# Shaping a nanobody against a HicB family antitoxin

The starting design is a 124-residue nanobody (VHH) that sits with all three CDR loops against its target, a type II toxin-antitoxin system HicB family antitoxin from Betaproteobacteria. All structures and binding effects here are computed rather than measured, so they may be mistaken.

Target sequence: MYYPAQFTPAKEGGFVVTFRDLPEAITQGDNLTEAREMAVDVLLSTINFYLEEKYPVPLPSQAQEGEQLIKLPTSISAKVLLLNEMLNQEIGKVKPKTIK

Starting design: QVQLVESGGGLVQAGGSLRLSCAASGFTFSRYAMGWYRQAPGKQRELVAAINILGEPDYGDSVKGRFTISRGNAKNTVYLQMNSLSVEDTAVYYCARGRNGGLFLEHPRNVAYWGQGTQVTVSS

Modelled complex:
Amino acid sequence: MYYPAQFTPAKEGGFVVTFRDLPEAITQGDNLTEAREMAVDVLLSTINFYLEEKYPVPLPSQAQEGEQLIKLPTSISAKVLLLNEMLNQEIGKVKPKTIK
Amino acid sequence: QVQLVESGGGLVQAGGSLRLSCAASGFTFSRYAMGWYRQAPGKQRELVAAINILGEPDYGDSVKGRFTISRGNAKNTVYLQMNSLSVEDTAVYYCARGRNGGLFLEHPRNVAYWGQGTQVTVSS
Repeated sequence: MYYPAQFTPAKEGGFVVTFRDLPEAITQGDNLTEAREMAVDVLLSTINFYLEEKYPVPLPSQAQEGEQLIKLPTSISAKVLLLNEMLNQEIGKVKPKTIK
Repeated sequence: QVQLVESGGGLVQAGGSLRLSCAASGFTFSRYAMGWYRQAPGKQRELVAAINILGEPDYGDSVKGRFTISRGNAKNTVYLQMNSLSVEDTAVYYCARGRNGGLFLEHPRNVAYWGQGTQVTVSS
């Protein structure tokens, strides 16, 4: 599972990394290589938070121009899909509500 | 070694103002969300304000409009301007560092590091 990320040059050099599908996932690196490493870390930490709290996990959107794809590990991707399916079956028995 | 050192607490009369500072060291300050929590006697520690690495703030409902969080990345310092203080604002105020640059600070379990705290006492 791959999430699109925006790499924006920072005033002090390096890049700020943001995820359109995960507004909470924000990080920064001193160069493109480090920023990409930090993006993998923040993606994983953010998804693990959703899994721990049993919140529906936003699925990745199609990448827009200039966005880079960040891989979510296959084992974690499986947990995301399982949780969302479990929550969808429960929501199907009760009217859905959005949490935030 | 991560260190967060609060200052600016003290005794103030109701309706007054205080400015808290948190000096940070031992990490790259610009990479982490920062925040302020408080704990009144007999109560749970609660979020007061948080600020992400983009400078976007979030506030607890009871302080919104009265308190302002800001950060000075060049000085490795996060600030809390507290205006229109009431006795209900009396608490120990803690500086907090998040796990990343985004705003997950509203849950204390998402705080990676805490300061030692500074007492704010509001008298009537």

Numbering runs sequentially along each chain, without an antibody scheme. In CDR1, Arg31 forms salt bridges with target Asp30 and Glu34. In CDR2, Asn52 and Ile53 rest on target Ile26. CDR3 pairs its backbone with that same residue and spreads over the target helix carrying Val42, Phe49 and Glu53.

Every replacement is in the binder. Each mutant is made from, and compared with, the working design, meaning the best one so far.

## Around the target's strand and helix

What does changing serine 30 to tyrosine do?

Result: Predicted binding is about the same, so serine stays. Ser30 in CDR1 only grazes target Gln28. Tyrosine lies against target Glu12 and Gln28 and hydrogen-bonds to Asp30, while binder Asp58 gains a salt bridge with target Lys100. Added contacts need not bring an advantage.

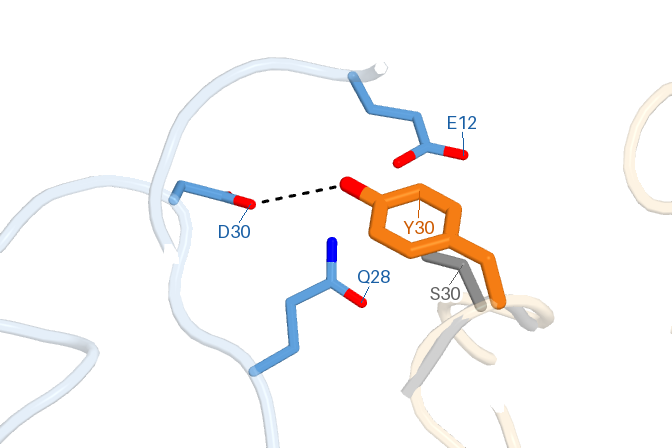
Serine 30 to tyrosine near target Glu12, Gln28 and Asp30, with the old side chain gray, the new one orange and target residues blue. In every panel, a dashed line is a polar contact in that particular model; the discussion ignores those that don't recur across predictions.

How does isoleucine 53 to tyrosine fare?

Result: The mutant is predicted to bind far worse and is dropped. Ile53 rests on target strand residues Ile26 and Thr27, whereas the mutant cannot be placed reliably. The aromatic ring may be too bulky here.

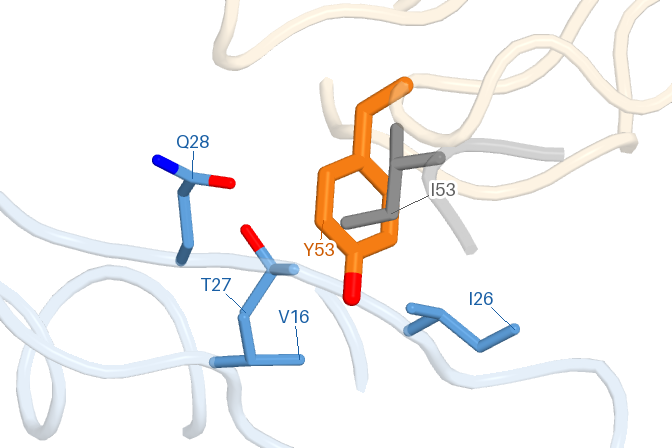
Isoleucine 53 to tyrosine, with target Val16, Ile26, Thr27 and Gln28.

What follows from changing arginine 109 to histidine?

Result: The predicted effect is roughly neutral, and arginine stays. Its salt bridge from CDR3 to target Glu53 becomes a hydrogen bond, suggesting that another polar partner can serve this carboxylate.

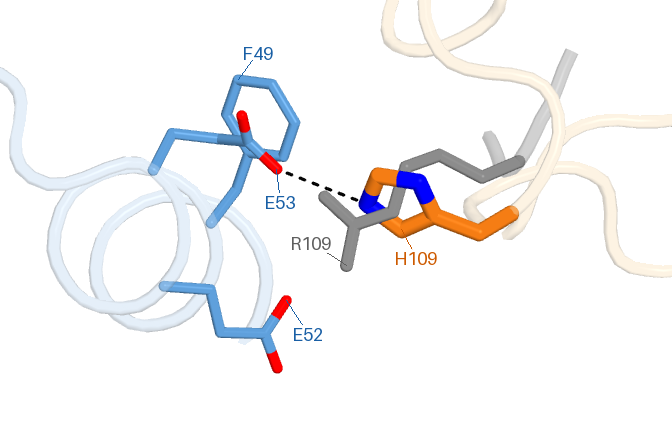
Arginine 109 to histidine, with target Phe49, Glu52 and Glu53.

What about asparagine 52 to lysine together with arginine 109 to phenylalanine?

Result: The pair is expected to hurt and is not kept. Asn52 originally touches target Ile26, and Arg109 pairs with target Glu53. Phenylalanine cannot form that salt bridge, but the mutant's placement is uncertain and either replacement could be responsible.

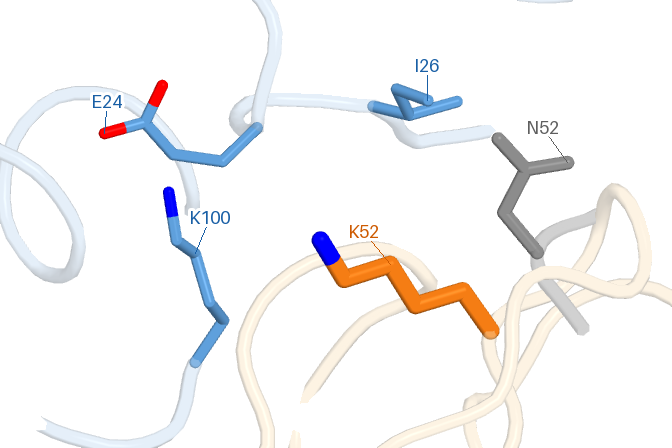
Asparagine 52 to lysine, with target Glu24, Ile26 and Lys100.

What happens on changing isoleucine 53 to proline?

Result: The modelled interaction gets weaker, so isoleucine remains. No dependable arrangement emerges. Proline restricts the backbone and may be unable to reproduce isoleucine's fit against target Ile26 and Thr27.

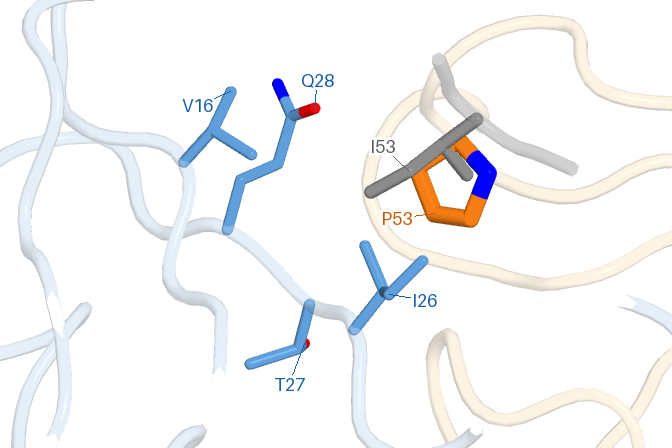
Isoleucine 53 to proline, with target Val16, Ile26, Thr27 and Gln28.

How does serine 30 to leucine compare?

Result: Predicted binding hardly changes, and serine is retained. A glancing contact with target Gln28 gives way to one with Glu12, and binder Arg31 reaches target Met38. As with tyrosine, extra surface here seems to matter little.

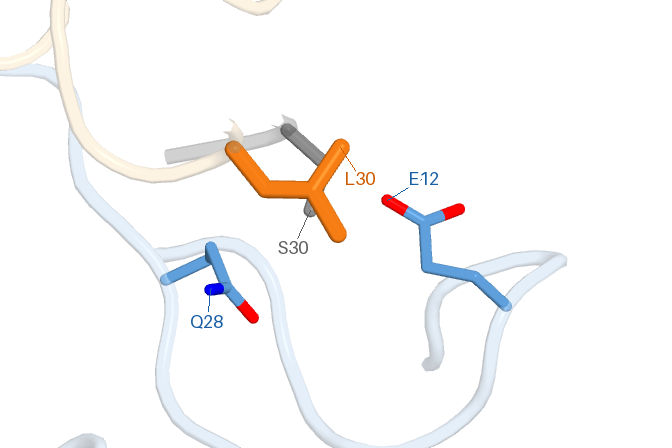
Serine 30 to leucine, with target Glu12 and Gln28.

What does asparagine 100 to histidine do?

Result: This mutant is predicted to bind better and becomes the working design. Histidine keeps asparagine's contact with target Val42 and adds a hydrogen bond to Asp41. Its polar ring plausibly suits a stretch of helix where nonpolar and acidic side chains adjoin.

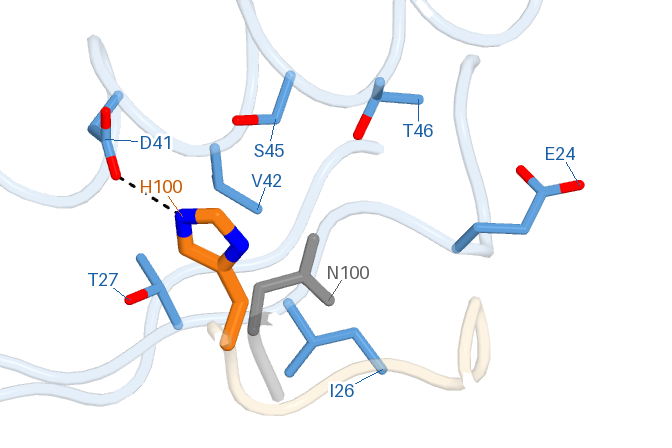
Asparagine 100 to histidine, with target residues including Asp41, Val42 and Ser45.

What about changing the new histidine 100 to glutamine?

Result: The predicted effect is strongly negative, so histidine stays. Its contacts with target Asp41 and Val42 give way to an uncertain placement. Glutamine can also hydrogen-bond, which suggests that the ring's shape matters.

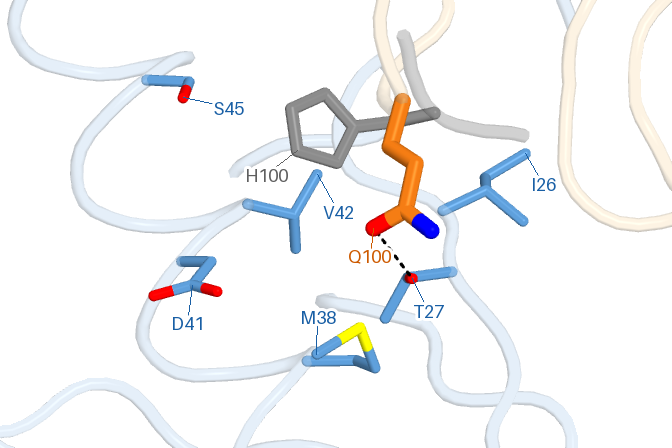
Histidine 100 to glutamine, with target residues including Met38, Asp41 and Val42.

How do histidine 100 to lysine and arginine 109 to leucine fare together?

Result: They are expected to hurt greatly, and neither is kept. The mutant, which has no reliable placement, removes both the ring beside target Asp41 and Val42 and an arginine that now touches target Phe49 and pairs with Glu52 and Glu53. The two effects cannot be separated.

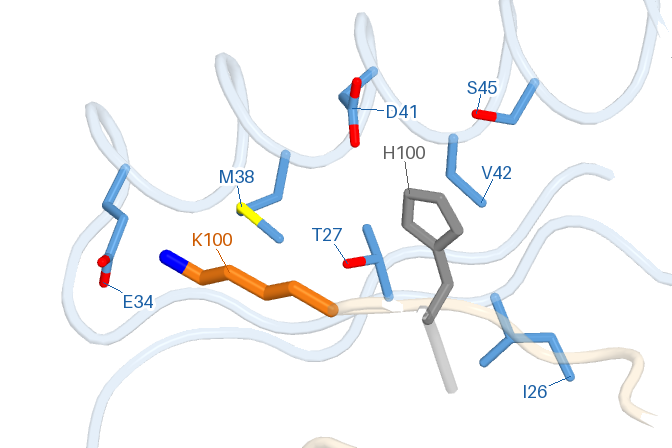
Histidine 100 to lysine, laid onto the earlier design's pose, near target Asp41, Val42 and Ser45.

## CDR3 along the target's loops and helix

What comes of changing glutamate 106 to tyrosine?

Result: The modelled interaction is about as strong as before, and glutamate stays. Both side chains lie against target Ile99, and tyrosine also reaches Lys100. Extra contact at this chain end appears to add little.

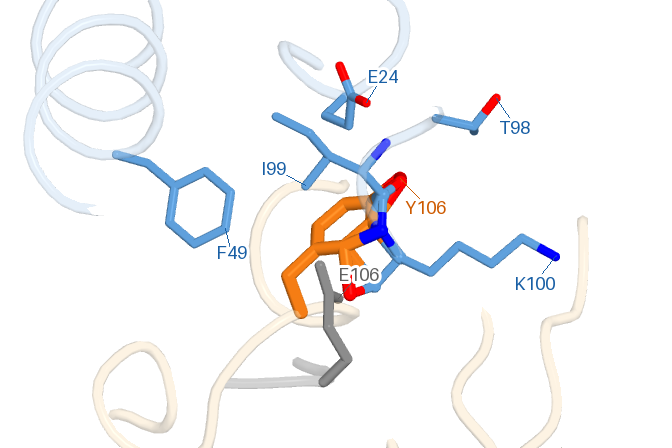
Glutamate 106 to tyrosine, with target residues including Ile99 and Lys100.

What happens with leucine 103 to glycine plus asparagine 110 to tryptophan?

Result: The predicted effect is positive, and both join the working design. Leu103 only brushes target Glu24 and Ile99, whereas glycine makes a backbone-to-backbone hydrogen bond with Glu24. Asn110 skims target Phe49, whereas tryptophan covers Phe49 and Glu52 and hydrogen-bonds to Glu53. Backbone freedom, the broad ring or both could explain the gain.

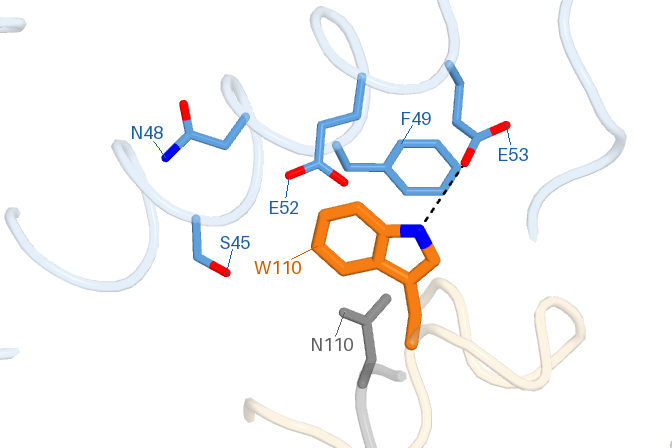
Asparagine 110 to tryptophan, with target Ser45, Asn48, Phe49, Glu52 and Glu53.

What about glycine 101 to serine with tryptophan 110 to arginine?

Result: The mutant is predicted to bind far worse and is set aside. It cannot be positioned with confidence. Serine may disturb Gly101's backbone hydrogen bond with target Ile26, and arginine may not match tryptophan's fit over target Phe49, Glu52 and Glu53.

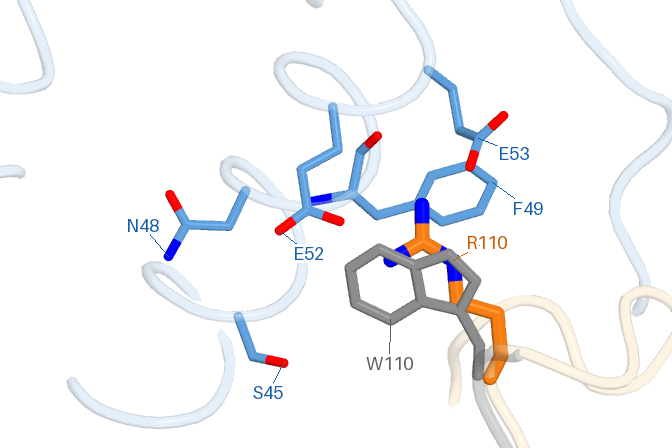
Tryptophan 110 to arginine, laid onto the earlier design's pose, near target Phe49, Glu52 and Glu53.

What does glycine 101 to arginine do on its own?

Result: The modelled interaction gets much weaker, so glycine stays. Arginine hydrogen-bonds with target Thr27 and Gln28, pairs with Glu34 and touches Met38, but the binder shifts. Its Arg31 loses target Glu34, its His100 leaves target Val42, and its Gly103 switches from target Glu24 to Ile26, formerly Gly101's partner. The original arrangement probably lacks room for a side chain here.

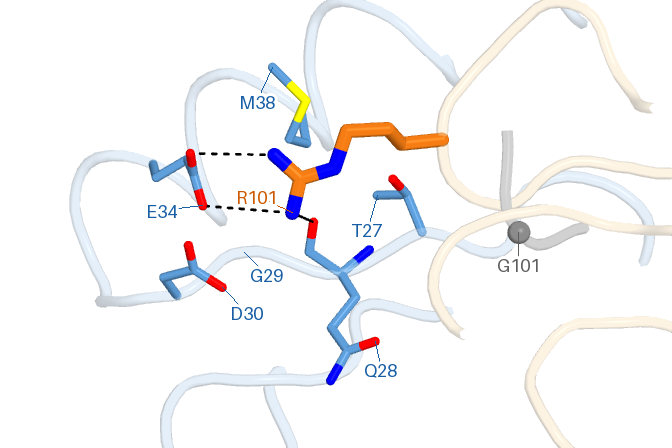
Glycine 101 to arginine, with the old binder laid onto the new pose, near target Thr27, Gln28, Glu34 and Met38.

How does leucine 105 to isoleucine fare?

Result: This replacement is expected to hurt and is dropped. Leucine scarcely reaches target Ile99, while isoleucine settles against Glu24 and Phe49. Despite gains elsewhere, binder Phe104 loses target Glu24 and Thr46, and the backbone bond to target Ile26 passes from Gly101 to Gly102. Branching nearer the backbone may reshape the loop.

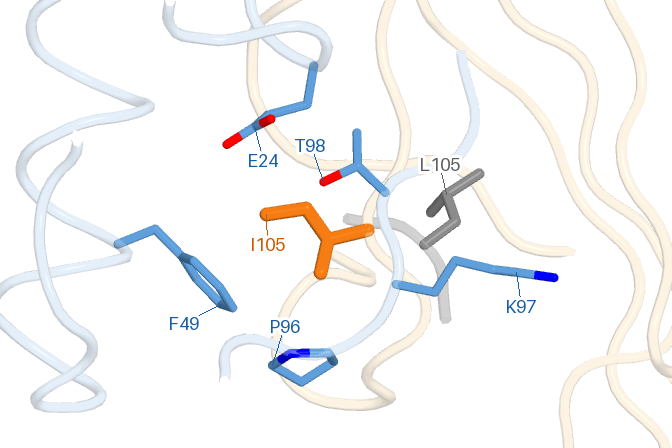
Leucine 105 to isoleucine, with the old binder laid onto the new pose, near target Glu24 and Phe49.

## The surfaces around target Phe49 and Ile26

What follows from histidine 107 to tyrosine?

Result: The modelled interaction gets stronger, and Tyr107 enters the working design. Histidine touches target Phe49 and Pro96. Tyrosine keeps only Phe49, while binder Trp110 gains target Asn48. The loop may sit better on the helix, though the contacts do not fully explain the gain.

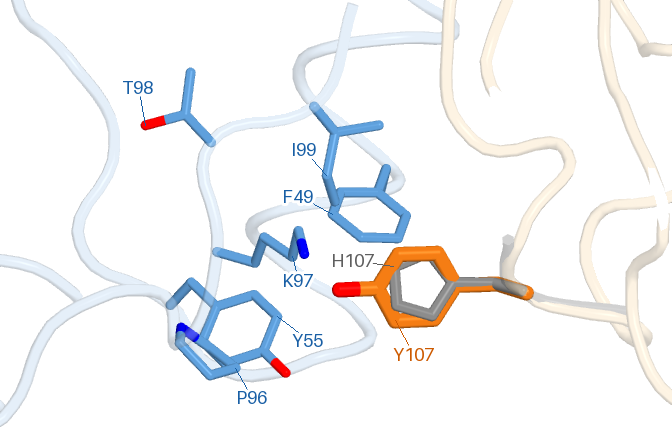
Histidine 107 to tyrosine, with target residues including Phe49, Tyr55 and Pro96.

What does phenylalanine 104 to proline do?

Result: The predicted effect is negative, so phenylalanine remains. Proline still meets target Glu24 and Phe49 but trades Thr46 for Ile99. Binder Trp110 moves onto target Ser45 and Thr46, losing Asn48, Glu52 and its hydrogen bond to Glu53. Phe104 may therefore help position the rest of the loop.

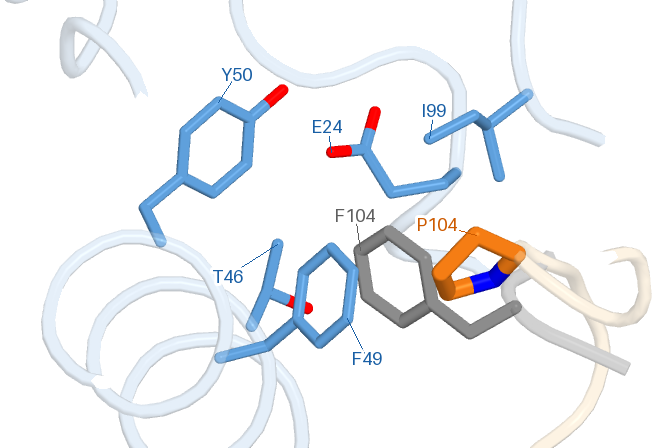
Phenylalanine 104 to proline, with target Glu24, Thr46, Phe49, Tyr50 and Ile99.

How do isoleucine 53 to valine and tyrosine 107 to phenylalanine fare together?

Result: This mutant is predicted to bind worse and is not kept. Ile53 lies along target Ile26, Thr27 and Gln28, while the shorter valine only grazes Ile26 and Gln28. Phe107 keeps target Phe49 and adds Pro96 and Thr98. Looser strand contact, the missing hydroxyl or both could be responsible.

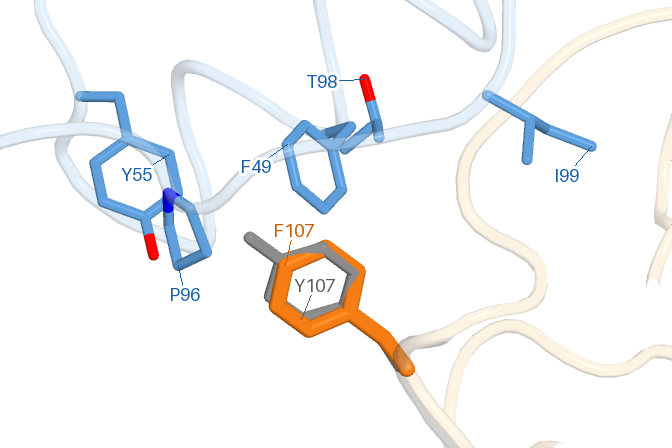
Tyrosine 107 to phenylalanine, with target residues including Phe49, Pro96 and Thr98.

What happens with arginine 109 to alanine?

Result: It is expected to hurt badly, and arginine stays. The salt bridge to target Glu53 disappears, and alanine makes no lasting contact. Binder Trp110 also loses target Asn48, Glu52 and Glu53, and new contacts elsewhere do not compensate. Given the earlier tolerance of histidine, a polar link to Glu53 seems to be what matters.

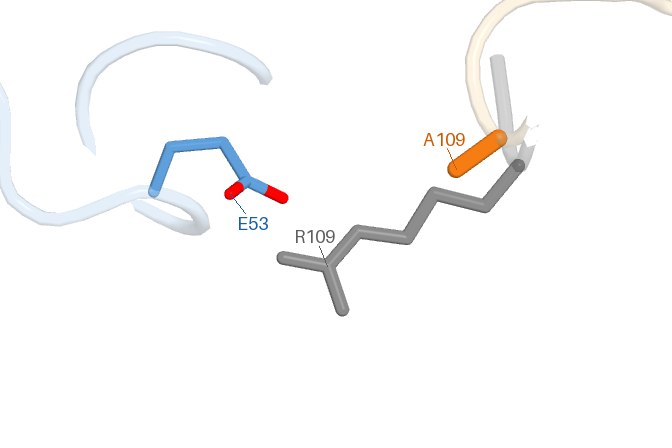
Arginine 109 to alanine, with target Glu53.

What about asparagine 52 to phenylalanine?

Result: The modelled interaction gets far weaker, so asparagine is retained. Asn52 rests on target Ile26, whereas phenylalanine meets target Ile99 instead. The large ring may not fit beside the strand.

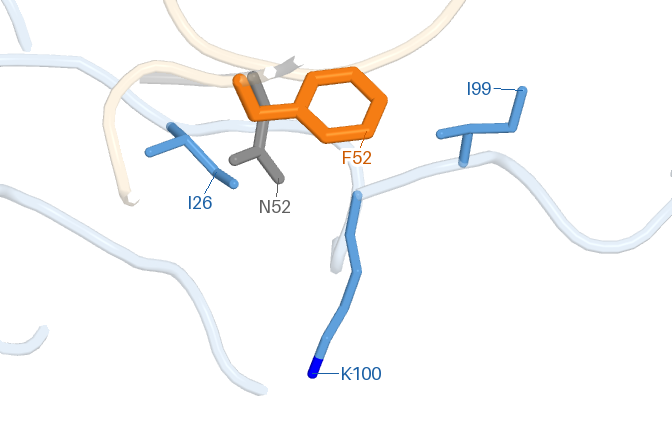
Asparagine 52 to phenylalanine, with target Ile26, Ile99 and Lys100.

## The whole interface

The best design carries asparagine 100 to histidine, leucine 103 to glycine, histidine 107 to tyrosine and asparagine 110 to tryptophan, all in CDR3. It is predicted to bind far better than the starting design, with a confidently modelled interface.

Final design: QVQLVESGGGLVQAGGSLRLSCAASGFTFSRYAMGWYRQAPGKQRELVAAINILGEPDYGDSVKGRFTISRGNAKNTVYLQMNSLSVEDTAVYYCARGRHGGGFLEYPRWVAYWGQGTQVTVSS

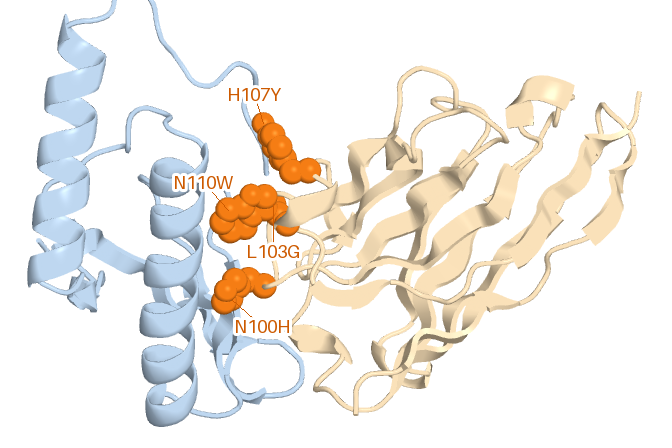
The final complex, with the target pale blue, the binder pale orange and side chains that differ from the start as orange spheres.

Along the target's strand and adjoining loop, the predictions favor a close fit. Binder Gly101 and Gly103 make backbone hydrogen bonds with target Ile26 and Glu24, respectively, while compact Asn52 and aliphatic Ile53 rest against the strand. Nearby, binder Arg31 pairs with target Glu34.

Along the helix, they favor rings supported by polar contacts. Binder His100 lies against target Asp41, Val42 and Ser45, with its hydrogen bond going to Ser45 in the final model. Binder Phe104, Tyr107 and Trp110 surround target Phe49, and position 109 supplies a polar partner for target Glu53. The benefit of Gly103 and Trp110 is seen only as a pair.

The predictions give no reward for larger side chains at binder positions 30 and 106. They argue against adding a side chain at 101, bulk at 52 or 53, proline at 53 or 104, glutamine at 100, isoleucine at 105 and nonpolar residues at 109. Above all, they favor new contacts that leave the backbone pairing and the aromatic cluster in place.